Researcher: A tryptophan, one of an adjacent pair, stands out in this site on a DUF1033 domain-containing protein from Bacillales. The binder is an antibody Fv, numbered sequentially along each chain.

Target: MYTIIYMKADYEPWWKFEGWEAFIQTNETFETEEQFESALQTKLQHFRLTYDNEETKEGGFWAFWSEDESVFCEACDDDVQIYHGIIALKSEK

Starting design: VH: EVQLVQSGAEVKKPGSSVKVSCKASGYTFTRYSMHWVRQAPGQGLEWIGEILTVLGHTKYNQKFKDRATLTVDKSTSTAYMELSSLRSEDTAVYYCARSNYATKYGIPDVWGQGTLVTVSS VL: DIQMTQSPSSVSASVGDRVTITCKASQSIYYFLAWYQQKPGKSPKLLIYKAGTLASGVPSRFSDSGSGTDFTLTISSLQPEDFATYFCQQDLESPYTFGGGTKVEIK

Computed backbone of the complex, before any changes:
Amino acid sequence: MYTIIYMKADYEPWWKFEGWEAFIQTNETFETEEQFESALQTKLQHFRLTYDNEETKEGGFWAFWSEDESVFCEACDDDVQIYHGIIALKSEK
Amino acid sequence: EVQLVQSGAEVKKPGSSVKVSCKASGYTFTRYSMHWVRQAPGQGLEWIGEILTVLGHTKYNQKFKDRATLTVDKSTSTAYMELSSLRSEDTAVYYCARSNYATKYGIPDVWGQGTLVTVSS
Amino acid sequence: DIQMTQSPSSVSASVGDRVTITCKASQSIYYFLAWYQQKPGKSPKLLIYKAGTLASGVPSRFSDSGSGTDFTLTISSLQPEDFATYFCQQDLESPYTFGGGTKVEIK
């Protein structure tokens, strides 16, 4: 089973702090590697056209952001960056 | 100079709790996360958890999830680790260590001096 | 959890010797590995991270190599101040596990 997760949070997707599942926007599953790779590349291409900034981490993580997309964090007394995260997962056999 | 200064050694009875403090100075506290790591006598290092100081997000080694609580006080630039239901195998030196969460490499770079917690009856 | 296995557990060496320490991960961690030095009674000190980057103030006699599952720390010419225990740590995914340590003793 192959899965593509899109999440929106105030941290990059590879951190997976406690409760990160609540920030999932979409969760797509695929039966074949071909379908998964095609959908992943399409989604990555779309995000690259939408956001100016990208960072990756090995293990199937991408973070996309626009510097003007931030929200005030009262607990931090500062603005925090909003990230659009993509997570690519492959099931173990 | 970047410094992490921890609270002093503690002797505790089984079943009690301990709260170790870690006061940061010489850097912007909210730009780093704080890790907690312990080292039992004659043993290696064991990662307990991490707190993102700016946002309060935490994650824990599952081994400690039900007993460990990480908190911060941004007004004093101090991080805390509380461990409850103490057992003799919790006897260890407890370290705080910061890492720069603006990178993808969650690596502790500056460590506190350590706090010995001894659990004995 | 990703298990990190260090070897040897100890080594006795003379000043000027080349010392090599290995660390194996139970699965690929790509290059997400750090090395630490810990002297008796002291906290760990970061030596190397993100595949060969020396931390500030670390002498050039320290180097590492490897990626994936097999990693090596090398001290090219052992000095008296290098008597310590060395740990690896993976930083790919939590829990960020450490190797069991390698004690380097001066002969």

Modeller: All structures and outcomes here are computed predictions, with no experimental confirmation. Initially, heavy CDR-H2 lies against target Phe17 and Cys76, while heavy CDR-H3 and the light chain gather around target Lys57 and Glu58.

Researcher: What happens with heavy p.Lys104Leu + light p.Tyr30His, in CDR-H3 and CDR-L1?

Modeller: The variant underperforms the start by a wide margin in silico. Heavy Lys104 normally rests against target Trp14 and Lys57, forms a salt bridge with Glu55 and hydrogen-bonds to the Thr56 backbone. Light Tyr30 covers target Glu58 and Gly59. Leucine cannot supply lysine's charge, but the variant has no reliable placement, and either replacement could be responsible. The start remains the working design.

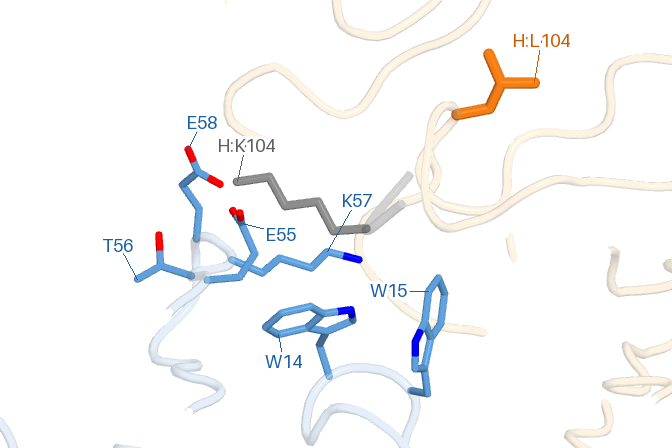
Heavy p.Lys104Leu overlaid on the earlier pose, with the old side chain gray, the new one orange, and target residues including Trp14, Glu55 and Lys57 blue. Here and below, any dashes link polar atoms that lie close in one sampled model; some don't hold up in repeat predictions, and the text doesn't count them.

Researcher: And light p.Phe32Tyr, in CDR-L1?

Modeller: This is predicted to improve binding and becomes the working design. The ring still sits against target Lys57 and Glu58, and now hydrogen-bonds to the side chain and backbone of Glu58. The added hydroxyl plausibly helps in this setting.

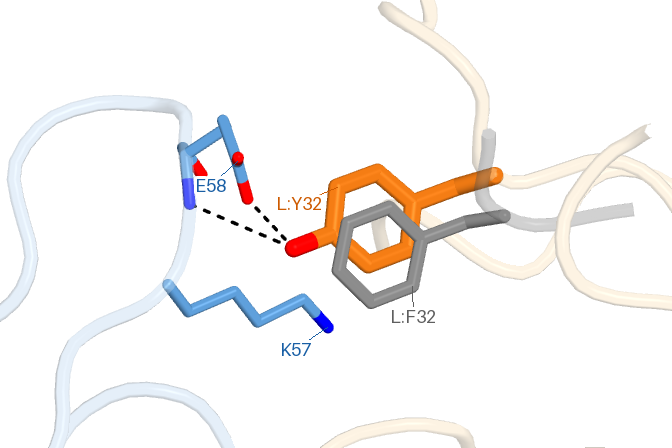
Light p.Phe32Tyr beside target Lys57 and Glu58.

Researcher: How about heavy p.Leu52Phe + light p.Asp91Lys, in CDR-H2 and CDR-L3?

Modeller: The modelled interface deteriorates severely, so both are dropped. Heavy Leu52 nestles against target Phe17, and light Asp91 grazes target Lys57. A larger ring might crowd the former contact and a positive charge repel the latter, but the variant's position is too uncertain to tell.

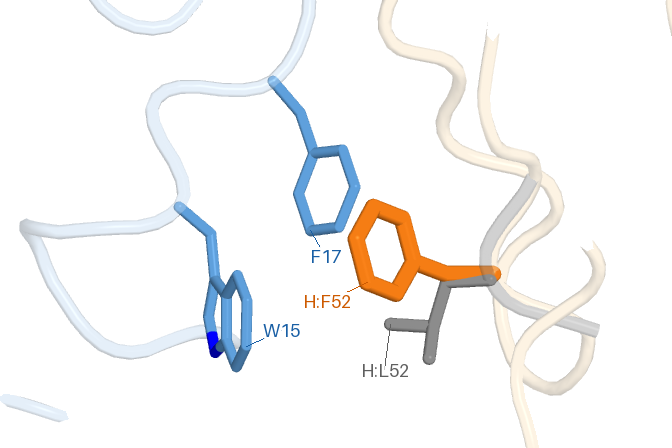
Heavy p.Leu52Phe overlaid on the earlier pose, near target Trp15 and Phe17.

Researcher: What does heavy p.Tyr105Ala do in CDR-H3?

Modeller: It is predicted to impair binding, and tyrosine stays. The ring only brushes target Trp15, while alanine makes no lasting contact, although heavy Lys104 gains packing against target Glu55. These contacts explain little; perhaps the ring supports the loop's shape.

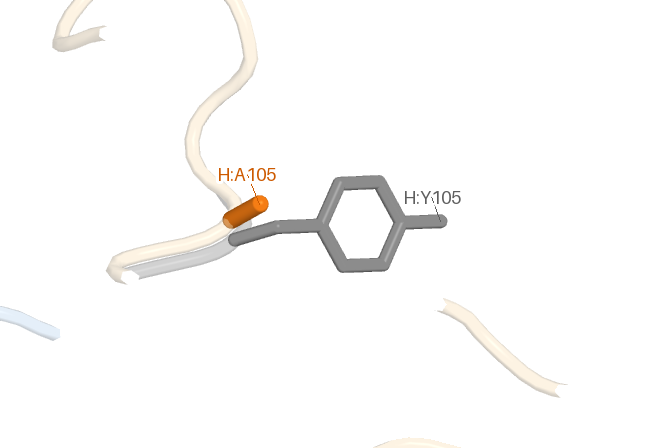
Heavy p.Tyr105Ala, with no target residue close enough to draw.

Researcher: And its neighbour, heavy p.Gly106Val?

Modeller: That outperforms the working design in silico and is carried forward. Valine, like glycine, only skims target Trp15. Elsewhere, heavy Glu50 gains packing against target Phe17, while heavy Lys104 loses its backbone hydrogen bond to target Lys57, and light Tyr32 its bond to the target Glu58 backbone. Valine may restrain a flexible loop, though the contacts don't establish that.

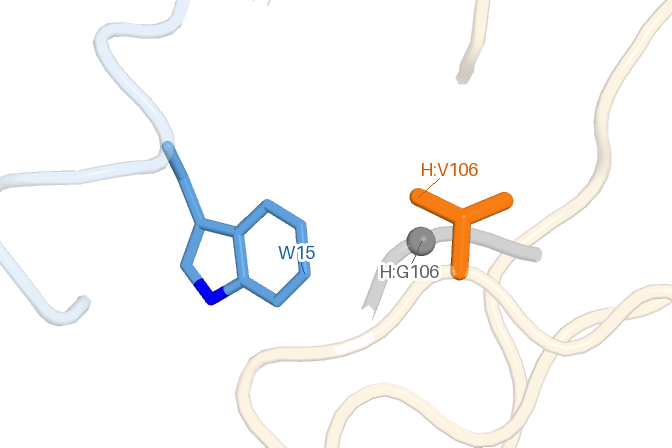
Heavy p.Gly106Val beside target Trp15.

Researcher: What about heavy p.Val54Arg + light p.Tyr31Asn, in CDR-H2 and CDR-L1?

Modeller: The modelled interface improves, and both enter the working design. Arginine keeps valine's contact with target Cys76, adding a salt bridge to Asp78 and a hydrogen bond to the Asp79 backbone. Heavy Leu55 also gains contact with target Cys76. Light Asn31 gives up tyrosine's packing and hydrogen bond with target Glu58. Arginine looks suited to its acidic surroundings, but this pair doesn't isolate its contribution.

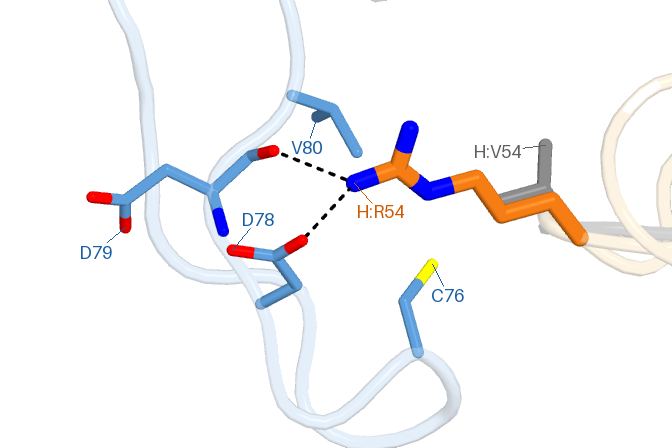
Heavy p.Val54Arg with target Cys76, Asp78, Asp79 and Val80.

Researcher: How does heavy p.His57Leu fare in CDR-H2?

Modeller: It underperforms in silico, so histidine stays. Leucine preserves packing against target Tyr11 and Phe17 but cannot hydrogen-bond to Asp10, and heavy Leu55 loses target Val80. New contacts, from heavy Arg54 to the target Asp10 backbone and from heavy Lys59 to target Lys16, apparently don't compensate. This spot seems to suit a ring with a polar edge.

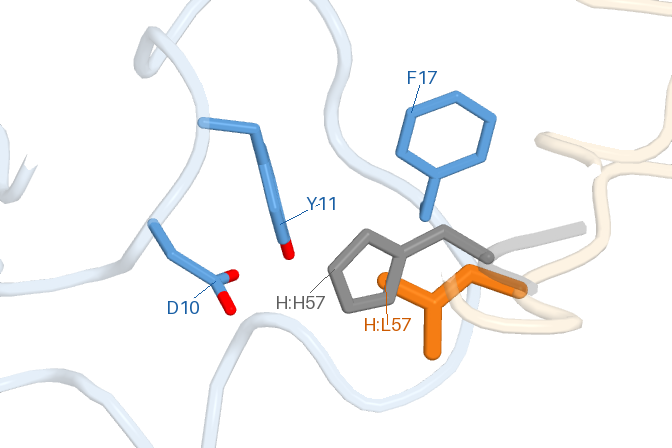
Heavy p.His57Leu among target Asp10, Tyr11 and Phe17.

Researcher: What comes of heavy p.Arg54Leu?

Modeller: Predicted binding is essentially unchanged, and the working design keeps arginine. Leucine still meets target Cys76 but loses the links to Asp78 and Asp79, while heavy Leu55 slips off target Cys76. Those polar links therefore seem dispensable.

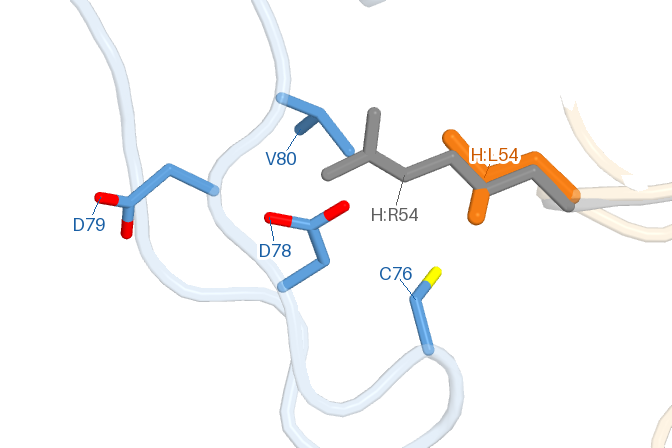
Heavy p.Arg54Leu with target Cys76, Asp78, Asp79 and Val80.

Researcher: And heavy p.Tyr105Trp + light p.Tyr32Asp?

Modeller: Together they are predicted to impair binding, and neither is kept. Tryptophan extends tyrosine's faint contact with target Trp15 to Lys57 and Glu58. Light Asp32 trades ring packing and a hydrogen bond for a salt bridge with target Lys57, placing negative charge beside Glu58. Nearby contacts shift too: heavy Val106 leaves target Trp15, and light Leu92 loses its backbone bond to target Lys57. Repulsion and lost packing are plausible causes, but tryptophan may contribute.

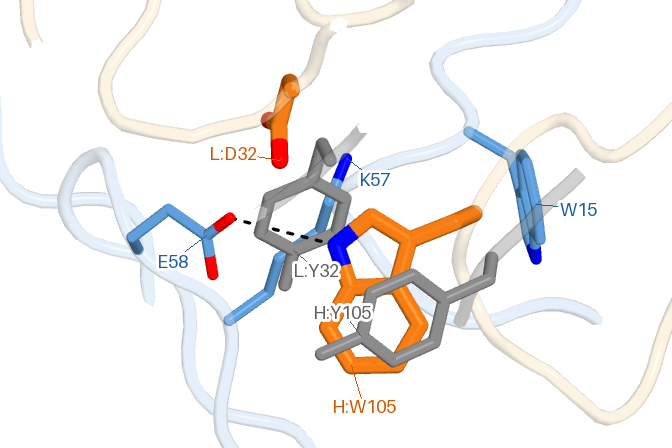
Heavy p.Tyr105Trp + light p.Tyr32Asp around target Trp15, Lys57 and Glu58.

Researcher: What does reversing a charge with heavy p.Arg54Glu do?

Modeller: The variant performs about equally in silico, so arginine remains. Glutamate retains contact with target Cys76, loses arginine's polar links and sits near the similarly charged Asp78. Charge appears to matter little here, which cautions against crediting the earlier gain to arginine's salt bridge.

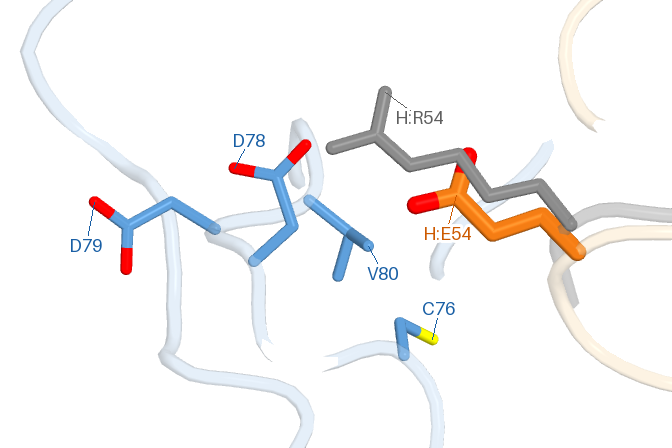
Heavy p.Arg54Glu with target Cys76, Asp78, Asp79 and Val80.

Researcher: How about heavy p.Thr103Trp, in CDR-H3?

Modeller: The modelled interface holds steady, and threonine is retained. Either side chain makes only glancing contact with target Trp15, so the extra aromatic surface seems to go unused.

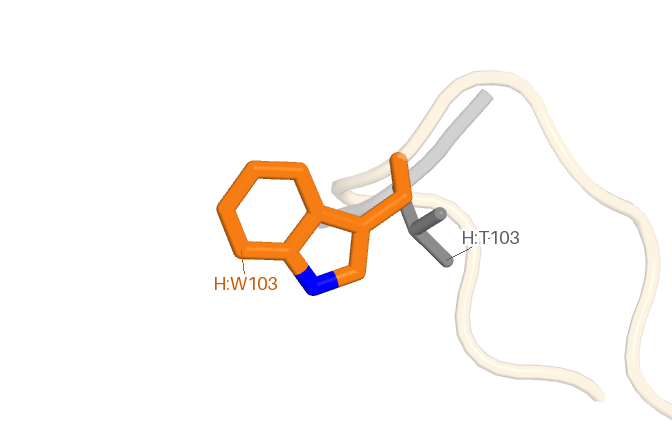
Heavy p.Thr103Trp, with no target residue near enough to show.

Researcher: What of heavy p.Thr53Val + heavy p.Pro108Phe, in CDR-H2 and CDR-H3?

Modeller: This pair is predicted to improve binding and joins the working design. Neither position consistently touches the target, before or after. Heavy Lys59 moves its hydrogen bond from the backbone of target Trp15 to that of Lys16, and heavy Lys104 regains its backbone bond to target Lys57. An indirect effect on loop shape is possible, from either replacement or both.

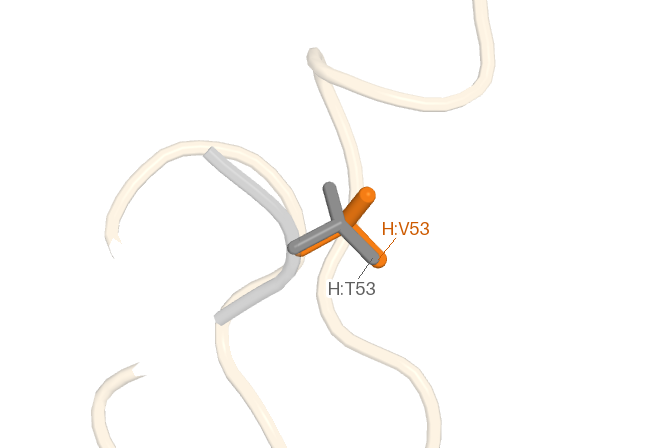
Heavy p.Thr53Val, with no target residue within drawing range.

Researcher: And heavy p.Lys104Arg?

Modeller: It roughly matches the working design in silico, and lysine stays. Arginine preserves packing against target Trp14 and Lys57 and the salt bridge to Glu55. It adds a bridge to target Glu58 but loses the hydrogen bonds with Thr56 and Lys57, apparently an even exchange.

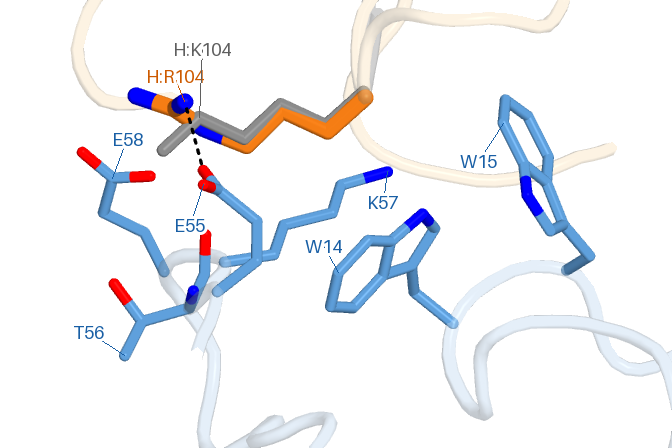
Heavy p.Lys104Arg among target residues including Trp14, Glu55, Lys57 and Glu58.

Researcher: What happens with heavy p.Leu55Phe + heavy p.Val106Ile?

Modeller: The modelled interface deteriorates, so neither is adopted. In CDR-H2, phenylalanine keeps leucine's contact with target Val80 but loses Asp10, while isoleucine in CDR-H3 rests against target Trp15 as valine does. Heavy Lys74 loses its bond to the target Ala75 backbone, and heavy Lys104 its backbone bond to target Lys57. Added bulk at either position may disturb the fit.

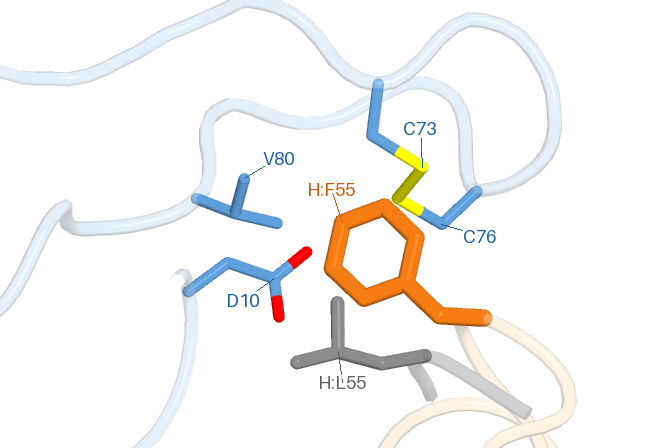
Heavy p.Leu55Phe near target Asp10, Cys73, Cys76 and Val80.

Researcher: And removing the hydroxyl with light p.Tyr32Phe?

Modeller: Predicted binding hardly moves, and tyrosine stays. Packing against target Lys57 and Glu58 persists, though the hydrogen bond to Glu58 disappears, as does heavy Lys104's salt bridge with target Glu55. The hydroxyl's earlier benefit may depend on context, since its bond to the target backbone is already absent from the working design.

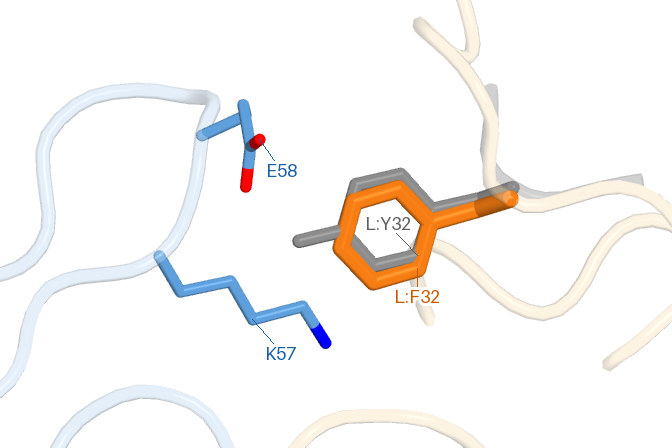
Light p.Tyr32Phe beside target Lys57 and Glu58.

Researcher: Which design comes out best overall?

Modeller: The working design, carrying heavy p.Thr53Val + p.Val54Arg + p.Gly106Val + p.Pro108Phe and light p.Tyr31Asn + p.Phe32Tyr. It far outperforms the start in silico, with a confidently predicted interface.

Final design: VH: EVQLVQSGAEVKKPGSSVKVSCKASGYTFTRYSMHWVRQAPGQGLEWIGEILVRLGHTKYNQKFKDRATLTVDKSTSTAYMELSSLRSEDTAVYYCARSNYATKYVIFDVWGQGTLVTVSS VL: DIQMTQSPSSVSASVGDRVTITCKASQSIYNYLAWYQQKPGKSPKLLIYKAGTLASGVPSRFSDSGSGTDFTLTISSLQPEDFATYFCQQDLESPYTFGGGTKVEIK

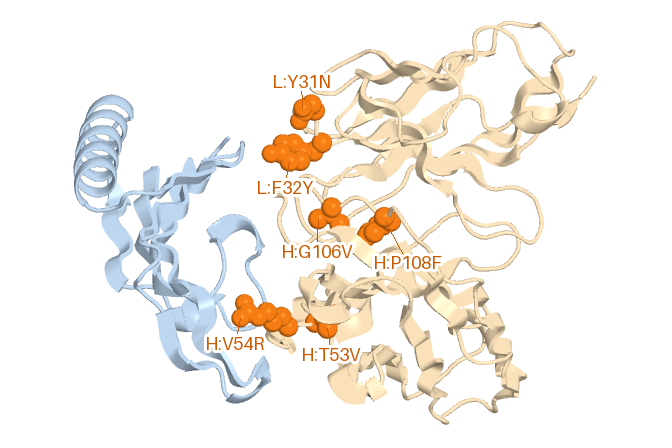
The final complex, with the target pale blue, the binder pale orange and side chains that differ from the start as orange spheres.

Researcher: So what does this target want from a binder?

Modeller: Around target Lys57 and Glu58, the predictions favor a long, positive side chain at heavy 104 and an aromatic ring at light 32. Around target Asp10 and Phe17, they favor histidine at heavy 57, which both packs and hydrogen-bonds, and more tentatively leucines at heavy 52 and 55. Near target Trp15, they prefer tyrosine to alanine at heavy 105 and valine to glycine at heavy 106. Heavy 54 accepts positive, negative or nonpolar side chains that reach target Cys76.

They disfavor leucine at heavy 57 and stripping the ring from heavy 105. On evidence from paired replacements only, they also argue against losing the charge at heavy 104, enlarging heavy 52 or 55, or placing like charges beside target Lys57 and Glu58.